The target is chitooligosaccharide deacetylase from Erythrobacteraceae.

Target sequence: MRRVVLNLHGLGEPHDGVEADERPYWLSFEAFDALLSRIAASGEIGRYEWTFDDGNASDLVAARRLAELGIAARFFVLAGRLDQLHYLRRNDLAELRELGMTVGLHGRSHIDWRSCSRAQLIDETIAARAEIASAVGTPVEEVAIPFGAYDRRVLGWLRQCGFTRIHTSDGGALSDPAAPIWNRTSLRSDMAQAELEALLAGRWSPVQRLRQTLGTLHRRHIA

Starting nanobody, numbered sequentially along the chain: QVQLQESGGGLVQAGGSLRLSCAASGTISSLLGIGWYRQAPGKQREWVAGIRNDGIIKYADFVKGRFTISRDNAKNTVFLQMNSLKPEDTAVYYCNRLPGNGRPPRGPWGKGTQVTVSS

Backbone model:
């Protein structure tokens, strides 16, 4: 069965610090609950993988609601934002673990890794990973790439670091869940209902599939 | 889609043993874990035992060491070994996802497997 990897960001009202182009990635709690209830009732829970980026304080609310329904999720956090207003505290990572959730790496400062020096990549990945692992109390084995911005150099580096699962924002259905790279689709508050239905069904138009395929080949093999 | 199928029930004398199986048809990595539940006639469904994907195991107090939950990842199956069975263990046994608060999920539920313990 082909899976759909859902990527969410903040829940509720975006706070003043959220950039204008990031605000559509915030879903209301009502929209999140409706989606969660629909999937939990569908008999298709195993078709969906739930992921959350940025380490927003709302992640803890999401995790509690997912746990009440017996659904596992992955939370990719930024080492540089922990303990800051509107973001998860280091102690919140232990609660995520206690709920049975996976904590992963989203870097330190949410910068484009394609432009990083080796020293910046070490800080964004190896050093940030160690800080998050210390806070959560378990190894951090999965990573989600900031902006979904990667090339062959970034992928090679992440494999060298020993991440067992690398999450992109390439879209499309996940054809092989055993593969080390998982493509994800980001949810937006401004998605048309038909677009959301197609996403949940694992269906993309031929044009979308071609564009996704060419972009993915470019990012992974040519760039 | 994950579907769970219960098996292994039957008729057994008090003091006897049964091993229940919960076979998954699909990926269970999206679930926090798998739990066993039971429902006796005229009673509410109640949690019996659970095993989380991270390996944490918990049992209801009435189990008192008589039951053991285990998982075989190669077979995608969760087992409930039931020893020292008593007539009050008579129930339909179900497996389902394991919610974080110990309450049975609202659904969906399978047909279950009947366990009948005679005196």
């Amino acid at each position: 069965m082909r899976r759909v990897v859902l990527n969410l960001h903040g829940l509720g009202e975006p706070h003043d610090g959220v950039e204008a182009d990031e605000r559509p990635y915030w879903l209301s709690f009502e929209a999140f609950d409706a989606l969660l209830s629909r999937i939990a009732a569908s008999g298709e829970i195993g078709r969906y993988e739930w992921t959350f980026d940025d380490g927003n304080a709302s992640d803890l609310v999401a995790a509690r609601r997912l746990a009440e329904l017996g659904i596992a999720a992955r939370f990719f956090v930024l080492a540089g934002r922990l303990d800051q207003l509107h973001y998860l505290r280091r102690n919140d990572l232990a609660e995520l673990r206690e709920l049975g959730m996976t904590v992963g790496l989203h870097g330190r400062s949410h910068i484009d890794w394609r432009s990083c020096s080796r020293a910046q990549l070490i800080d964004e990945t190896i050093a940030a990973r160690a800080e998050i692992a210390s806070a959560v109390g378990t190894p951090v084995e999965e990573v989600a790439i900031p902006f979904g911005a990667y090339d062959r150099r970034v992928l090679g580096w992440l494999r060298q670091c020993g991440f067992t699962r690398i999450h992109t924002s390439d879209g499309g259905a996940l054809s092989d869940p055993a593969a080390p790279i998982w493509n994800r689709t980001s949810l937006r508050s401004d998605m048309a209902q038909a677009e959301l239905e197609a996403l949940l069904a694992g269906r993309w138009s031929p044009v979308q599939r071609l564009r996704q395929t060419l972009g993915t080949l470019h990012r992974r093999h040519i760039a | 889609q994950v579907q769970l199928q219960e098996s292994g029930g039957g008729l057994v004398q008090a003091g006897g043993s049964l091993r229940l199986s919960c076979a998954a048809s699909g990926t269970i990595s999206s679930l926090l874990g798998i739990g066993w539940y039971r429902q006796a006639p005229g009673k509410q469904r109640e949690w019996v035992a659970g095993i989380r994907n991270d390996g944490i195991i918990k049992y209801a107090d009435f189990v008192k060491g008589r039951f053991t939950i285990s998982r075989d990842n190669a077979k995608n199956t969760v087992f409930l070994q039931m020893n020292s069975l008593k007539p009050e263990d008579t129930a339909v046994y179900y497996c389902n996802r394991l919610p974080g608060n110990g309450r049975p999920p609202r659904g969906p539920w399978g047909k279950g497997t009947q366990v009948t313990v005679s005196s």

All structures and binding changes described here are computed predictions, and none has been checked by measurement.

The first candidate makes two swaps in the binder's CDR3, L98Y and N101D. In the starting design, which serves as the parent, Leu98 grazes the target's Gly70 and Asn101 brushes its Glu68. For the binder carrying both, the predicted association is strongly disfavored relative to the parent. The candidate cannot be placed reliably on the target. Aspartate may be repelled by Glu68, or tyrosine may be too bulky beside Gly70, but the two effects cannot be separated.

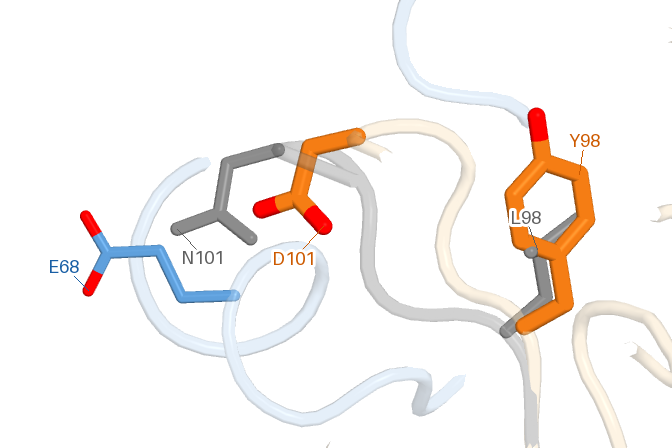
N101D and L98Y laid onto the parent's pose near the target's Glu68, with old side chains gray, new ones orange and target residues blue. Dashes in these pictures mark polar contacts in a single prediction; some don't hold up in repeat predictions, and the text doesn't count them.

G100N changes a CDR3 glycine that forms a backbone-to-backbone hydrogen bond with Ala67, in a target helix. With this swap, the binder is likely a far poorer one than the parent, and no dependable pose emerges. The backbones approach closely here, so asparagine's polar side chain may have too little room or no suitable partner.

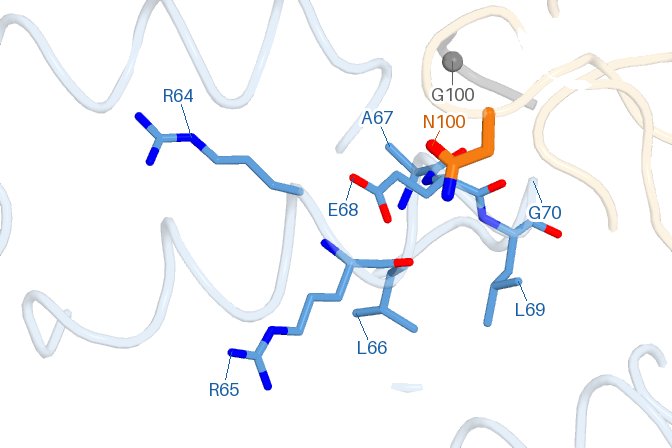
G100N laid onto the parent's pose beside target residues Arg64 through Gly70.

G100A gives the same glycine, hydrogen-bonded to the target's Ala67, a methyl group. Predicted binding versus the parent: much stronger. Ala100 retains the backbone bond and now also nestles against Ala67. A methyl is probably small enough to fit where asparagine does not, adding nonpolar contact and perhaps steadying the loop. This candidate becomes the parent.

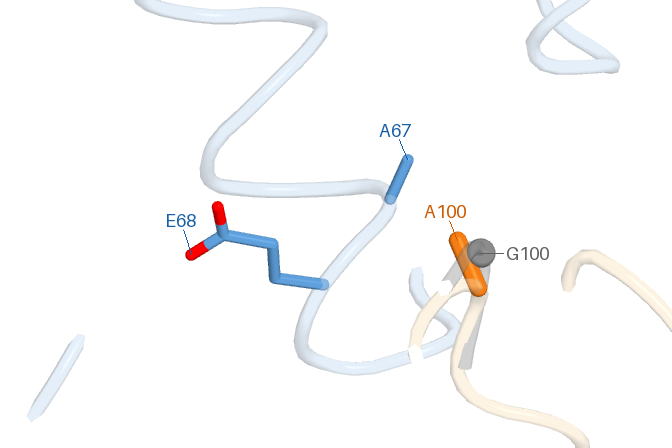
G100A next to the target's Ala67 and Glu68.

The next candidate combines R52K in CDR2 with P99E in CDR3. The binder's Arg52 hydrogen-bonds to the backbone of the target's Glu98, and its Pro99 rests against the target's Leu69. As long as both swaps are included, the binder is expected to underperform the parent badly. Its position on the target is uncertain. Lysine may not reproduce arginine's bond, while glutamate brings a negative charge close to the target's Leu69 and Glu68. Either could be responsible.

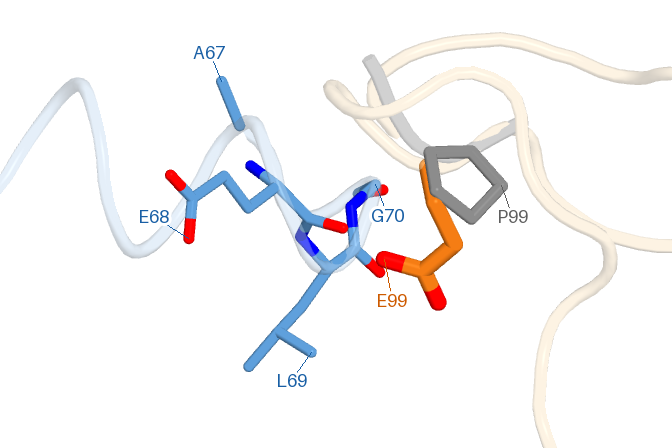
P99E laid onto the parent's pose near the target's Ala67, Glu68, Leu69 and Gly70.

L31T in CDR1 comes together with A100F in CDR3. Leu31 lightly touches the target's Ile45, Gly70 and Ala72, while Ala100 both bonds to and leans on Ala67. Carrying this pair, the binder is predicted to attach far less firmly than the parent. No convincing complex is found. A phenyl ring could overfill the space that suits a methyl, although the smaller, more polar threonine at 31 may contribute too.

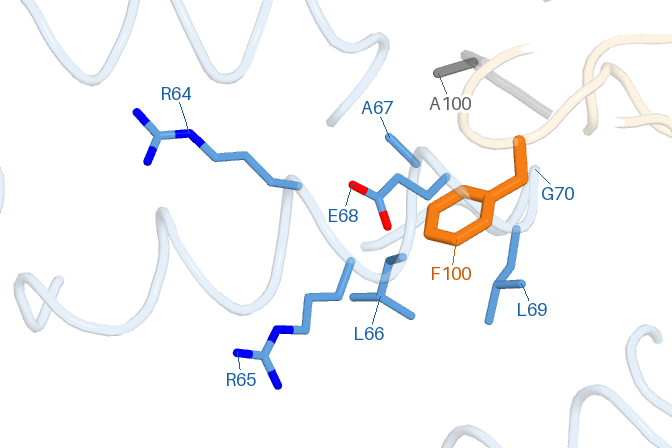
A100F laid onto the parent's pose along the target's Arg64 to Gly70.

R52K now appears alone, replacing the CDR2 arginine that bonds to the backbone of the target's Glu98. In a word, the prediction is worse, and by a wide margin. Lys52 only skims Glu98, and the hydrogen bond is gone. Since lysine keeps the positive charge, charge alone seems insufficient. Arginine's longer reach and flat guanidinium group, with several hydrogen-bond donors, probably suit this stretch of backbone.

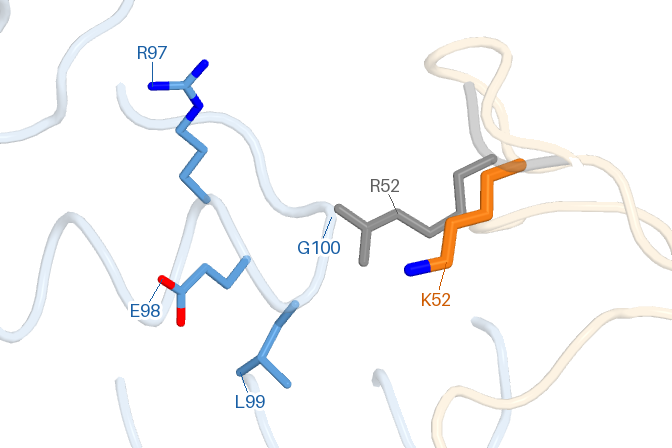
R52K beside the target's Arg97, Glu98, Leu99 and Gly100.

S30R alters a CDR1 serine whose backbone is hydrogen-bonded to that of Ala72, in a target loop. For the binder carrying it, modelled association is heavily disfavored relative to the parent. The binding geometry is left unresolved. Arginine could in principle make the same backbone bond, so the likelier problem is a long, positive side chain in a close-fitting spot near the target's Arg3 and Arg74.

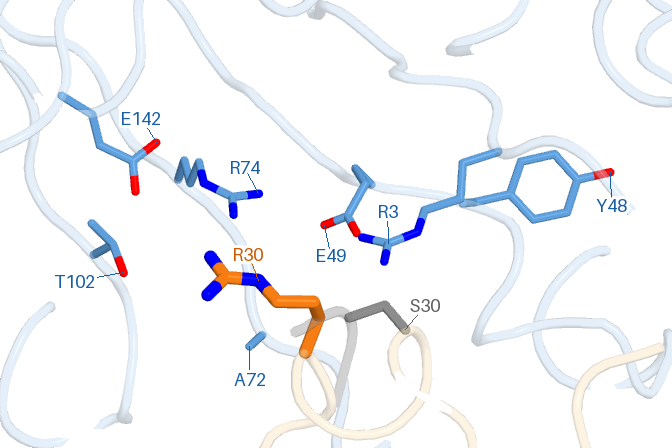
S30R with nearby target residues, including Arg3, Glu49, Ala72 and Arg74.

L32V in CDR1 is paired with L98V in CDR3. The binder's Leu32 sits among the target's Ala67, Gly70, Ile71, Ala72, Gly100 and Met101, and shares a backbone hydrogen bond with Gly70. Leu98 only grazes that same glycine. With the two valines, this is likely a much poorer binder than the parent, and it has no trustworthy pose. Valine is shorter and branches nearer the backbone, so it may fail to fill the largely nonpolar pocket around Leu32. That makes L32V the main suspect, though it is not isolated.

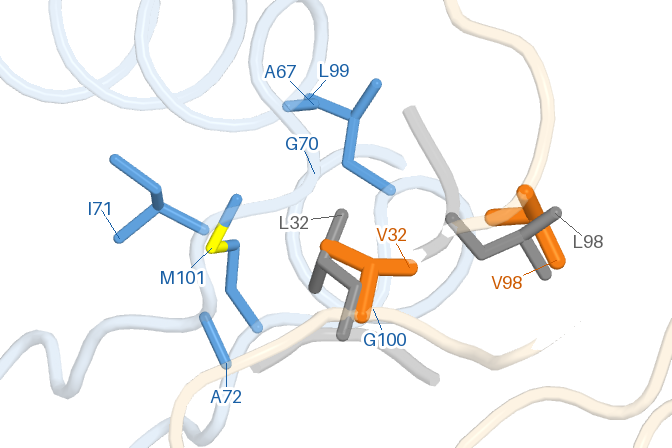
L32V and L98V with the target's Ala67, Gly70 to Ala72, and Leu99 to Met101.

S30T and L31Y change neighboring CDR1 residues. Ser30 makes the backbone bond to the target's Ala72, and Leu31 has glancing contact with Ile45, Gly70 and Ala72. Computed binding versus the parent: far weaker. The candidate does not settle into a clear binding mode. Both swaps add bulk where CDR1 lies close to the target, so crowding by either one is plausible.

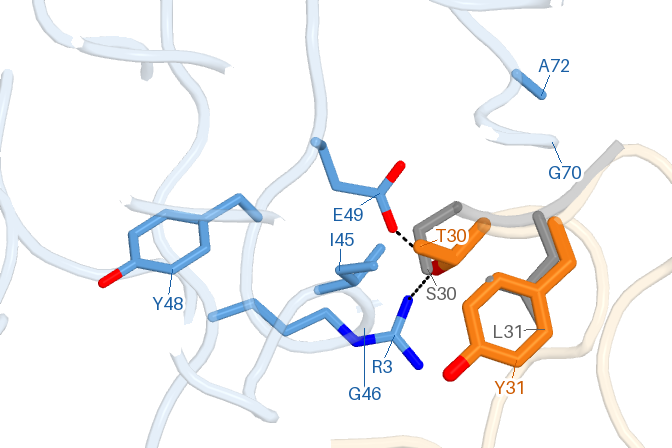
S30T and L31Y near target residues including Arg3, Ile45, Glu49, Gly70 and Ala72.

Another candidate joins R52L with A100D. The binder's Arg52 bonds to the backbone of the target's Glu98, and Ala100 holds Ala67 through both its backbone and its methyl. With these swaps included, the binder is predicted to fall well short of the parent. No credible placement results. Leucine's side chain cannot donate a hydrogen bond, and aspartate puts a negative charge near the target's Glu68, so both sites may suffer.

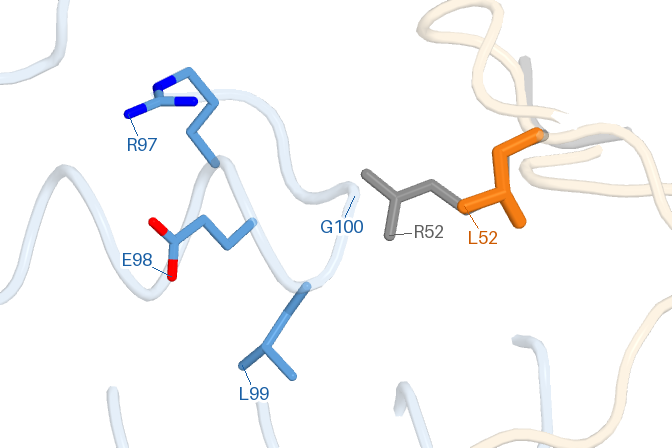
R52L laid onto the parent's pose beside target residues Arg97 through Gly100.

T27D in CDR1 accompanies R52P in CDR2. Thr27 lies against the target's Arg3 and hydrogen-bonds to it through both backbone and side chain, while Arg52 has its bond to the Glu98 backbone. Carrying both swaps, the binder is expected to hold the target much less firmly than the parent. The modelled pose is unreliable. Aspartate might pair with Arg3, but proline removes the side-chain donor at 52 and may distort CDR2. Because even lysine is costly there, this candidate says little about T27D itself.

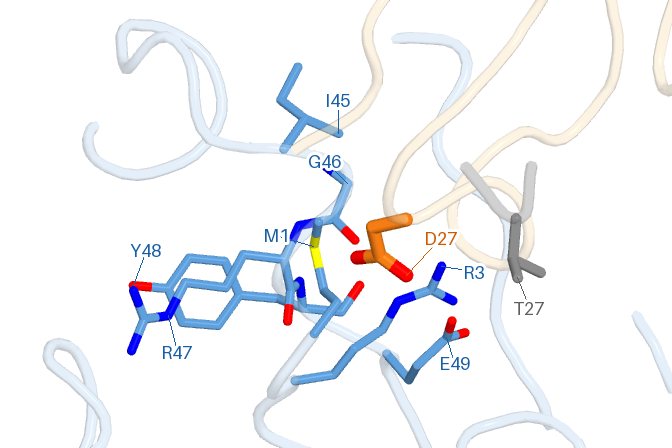
T27D laid onto the parent's pose near the target's Met1, Arg3 and Ile45 through Glu49.

L31I in CDR1 is combined with P99A in CDR3. Leu31 brushes the target's Ile45, Gly70 and Ala72, and Pro99 rests on Leu69. Summed up in a word, the predicted result is better. Ile31 keeps those light contacts and adds Ile71, while Ala99 gives up Leu69 and skims Ala67, Glu68 and Gly70. Elsewhere, the binder's Thr27 now leans on the target's Gly46 and hydrogen-bonds to its backbone, and Ser30 settles against Ile45. The gain may come from CDR1 seating more closely, though neither swap can take sole credit. Both carry forward into the new parent.

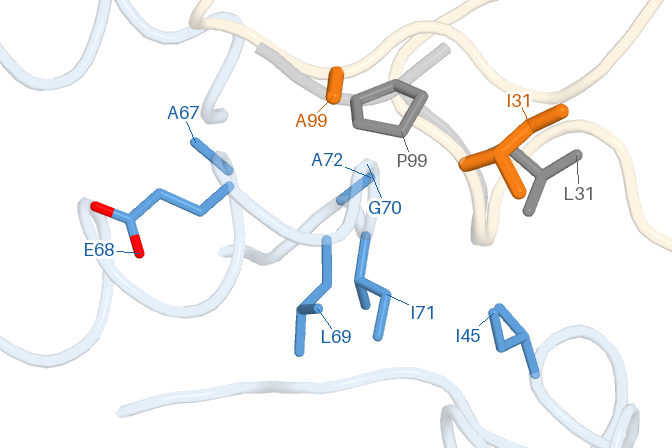
P99A and L31I with the target's Ile45 and Ala67 through Ala72.

I34V and A99F follow. Ile34, in CDR1, has no lasting contact with the target, and Ala99 lightly touches its Ala67, Glu68 and Gly70. For the binder carrying this pair, predicted association is strongly disfavored relative to the parent. Val34 also stays clear of the target. Phe99 presses against Glu68, Leu69 and Gly70, but the binder's Arg97 no longer rests on Leu69. More contact at one position need not mean a better fit: the ring may displace CDR3, or valine may weaken the binder's internal packing.

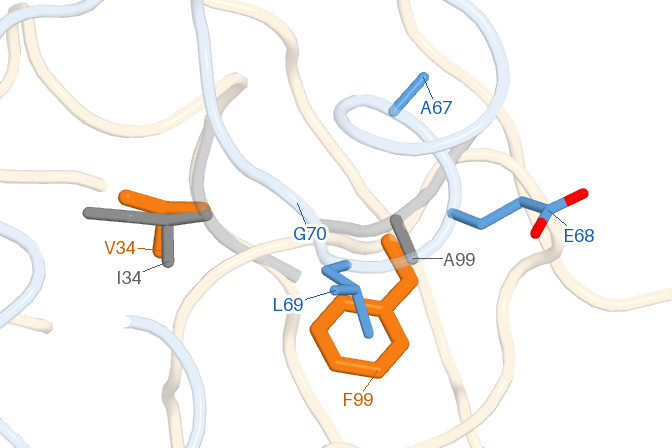
A99F and I34V with target residues Ala67 through Gly70.

S29G and L32T both fall in CDR1. Ser29 hydrogen-bonds to the target's Arg3 and Glu49, while Leu32 fills the pocket formed by the target's Ala67, Gly70 to Ala72, Gly100 and Met101. The doubly swapped binder is likely far poorer than the parent. Gly29 loses both bonds and merely grazes Ala72. Thr32 preserves the backbone bond to Gly70 but lies against only the target's Ala72 and Gly100, and the binder's Ser30 comes away from Ile45. The lost polar bonds and the underfilled pocket probably both matter.

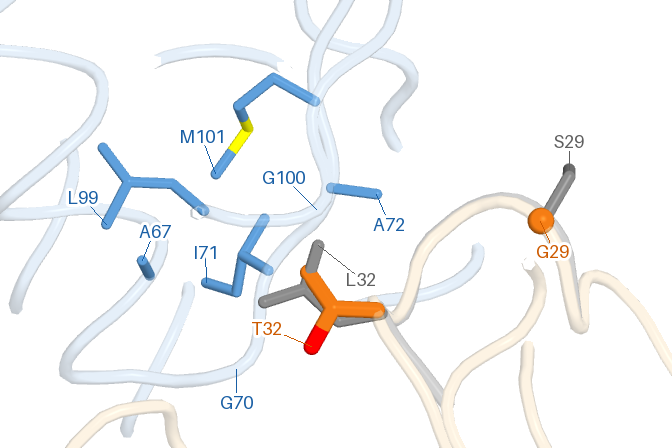
L32T and S29G with the target's Ala67, Gly70 to Ala72, and Leu99 to Met101.

I56V in CDR2 is paired with G102F in CDR3, where neither original residue makes steady contact with the target. Predicted binding versus the parent: stronger. The new side chains make no steady contact either, and the binder's Arg97 stops leaning on the target's Leu69, so the contacts do not explain the gain. An indirect effect on loop shape is possible. The candidate becomes the parent, with both swaps kept.

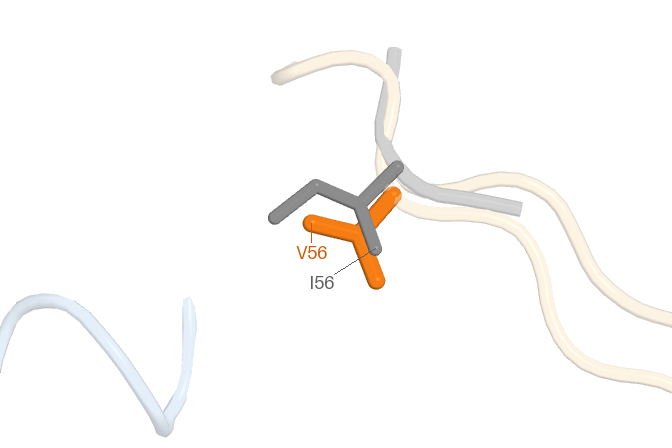
I56V, with no target residue close enough to be drawn.

R52E reverses the charge of the CDR2 arginine, which in this parent hydrogen-bonds to the backbone of the target's Arg97 and Glu98. As long as this swap is present, the binder is expected to trail the parent by a long way. No well-defined complex is predicted. Glutamate cannot donate to backbone carbonyls and may be repelled by Glu98. Together with the lysine result, this suggests that the site depends on arginine's particular way of hydrogen bonding.

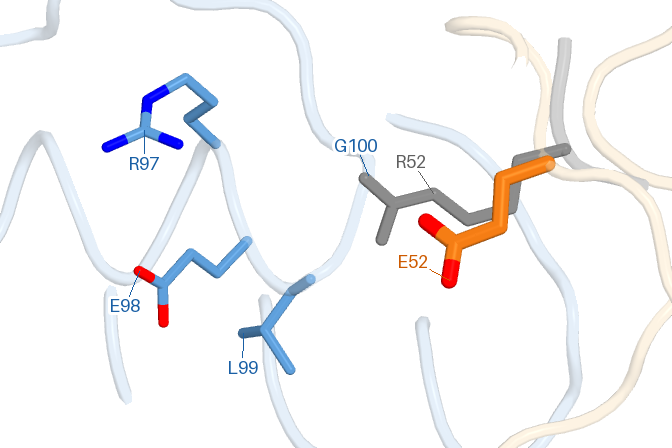
R52E laid onto the parent's pose near the target's Arg97, Glu98, Leu99 and Gly100.

The best design overall carries L31I, I56V, P99A, G100A and G102F. It is predicted to bind far better than the starting nanobody, and its interface is modelled with confidence.

Final sequence: QVQLQESGGGLVQAGGSLRLSCAASGTISSILGIGWYRQAPGKQREWVAGIRNDGVIKYADFVKGRFTISRDNAKNTVFLQMNSLKPEDTAVYYCNRLAANFRPPRGPWGKGTQVTVSS

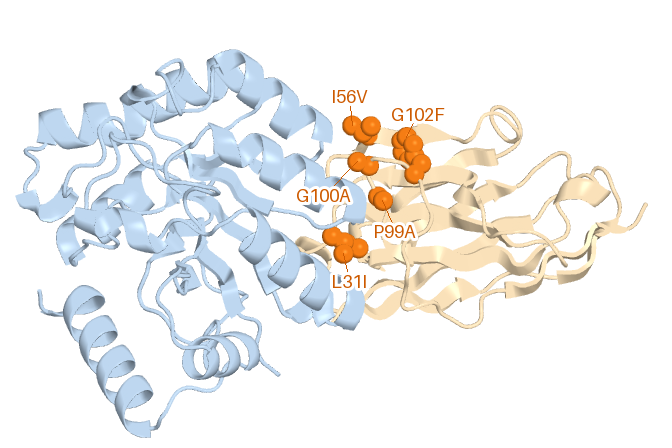
The whole final complex, with the target pale blue, the binder pale orange and side chains that differ from the start shown as orange spheres.

Against this target, the predictions favor a close-lying CDR1 with leucine at 32, filling the pocket between the target's Ala67 to Ala72 stretch and its Gly100 and Met101. Small polar residues support it: Thr27 against the target's Arg3 and Gly46, Ser29 bonding to Arg3 and Glu49, and Ser30 meeting Ile45 and the Ala72 backbone. Position 31 appears to suit an aliphatic side chain such as isoleucine.

In CDR2, they favor arginine at 52, bonding to the backbone of the target's Arg97 and Glu98. In CDR3, they favor alanine at 100 against the target's Ala67, with a small nonpolar neighbor at 99. The binder's own Arg97 lies on the target's Ile45 and Gly70 and bonds to the Leu69 backbone, and its Pro108 rests on Gly43, though neither is varied here. Val56 and Phe102 help as a pair, for reasons that remain unclear.

The clearest things to avoid, each shown by a single swap, are lysine or glutamate at 52, arginine at 30 and asparagine at 100. Paired swaps also argue, less directly, against shortening Leu32, removing the Ser29 hydroxyl, placing aromatic rings at 31 or 98 to 100, and putting acidic CDR3 side chains near the target's Glu68.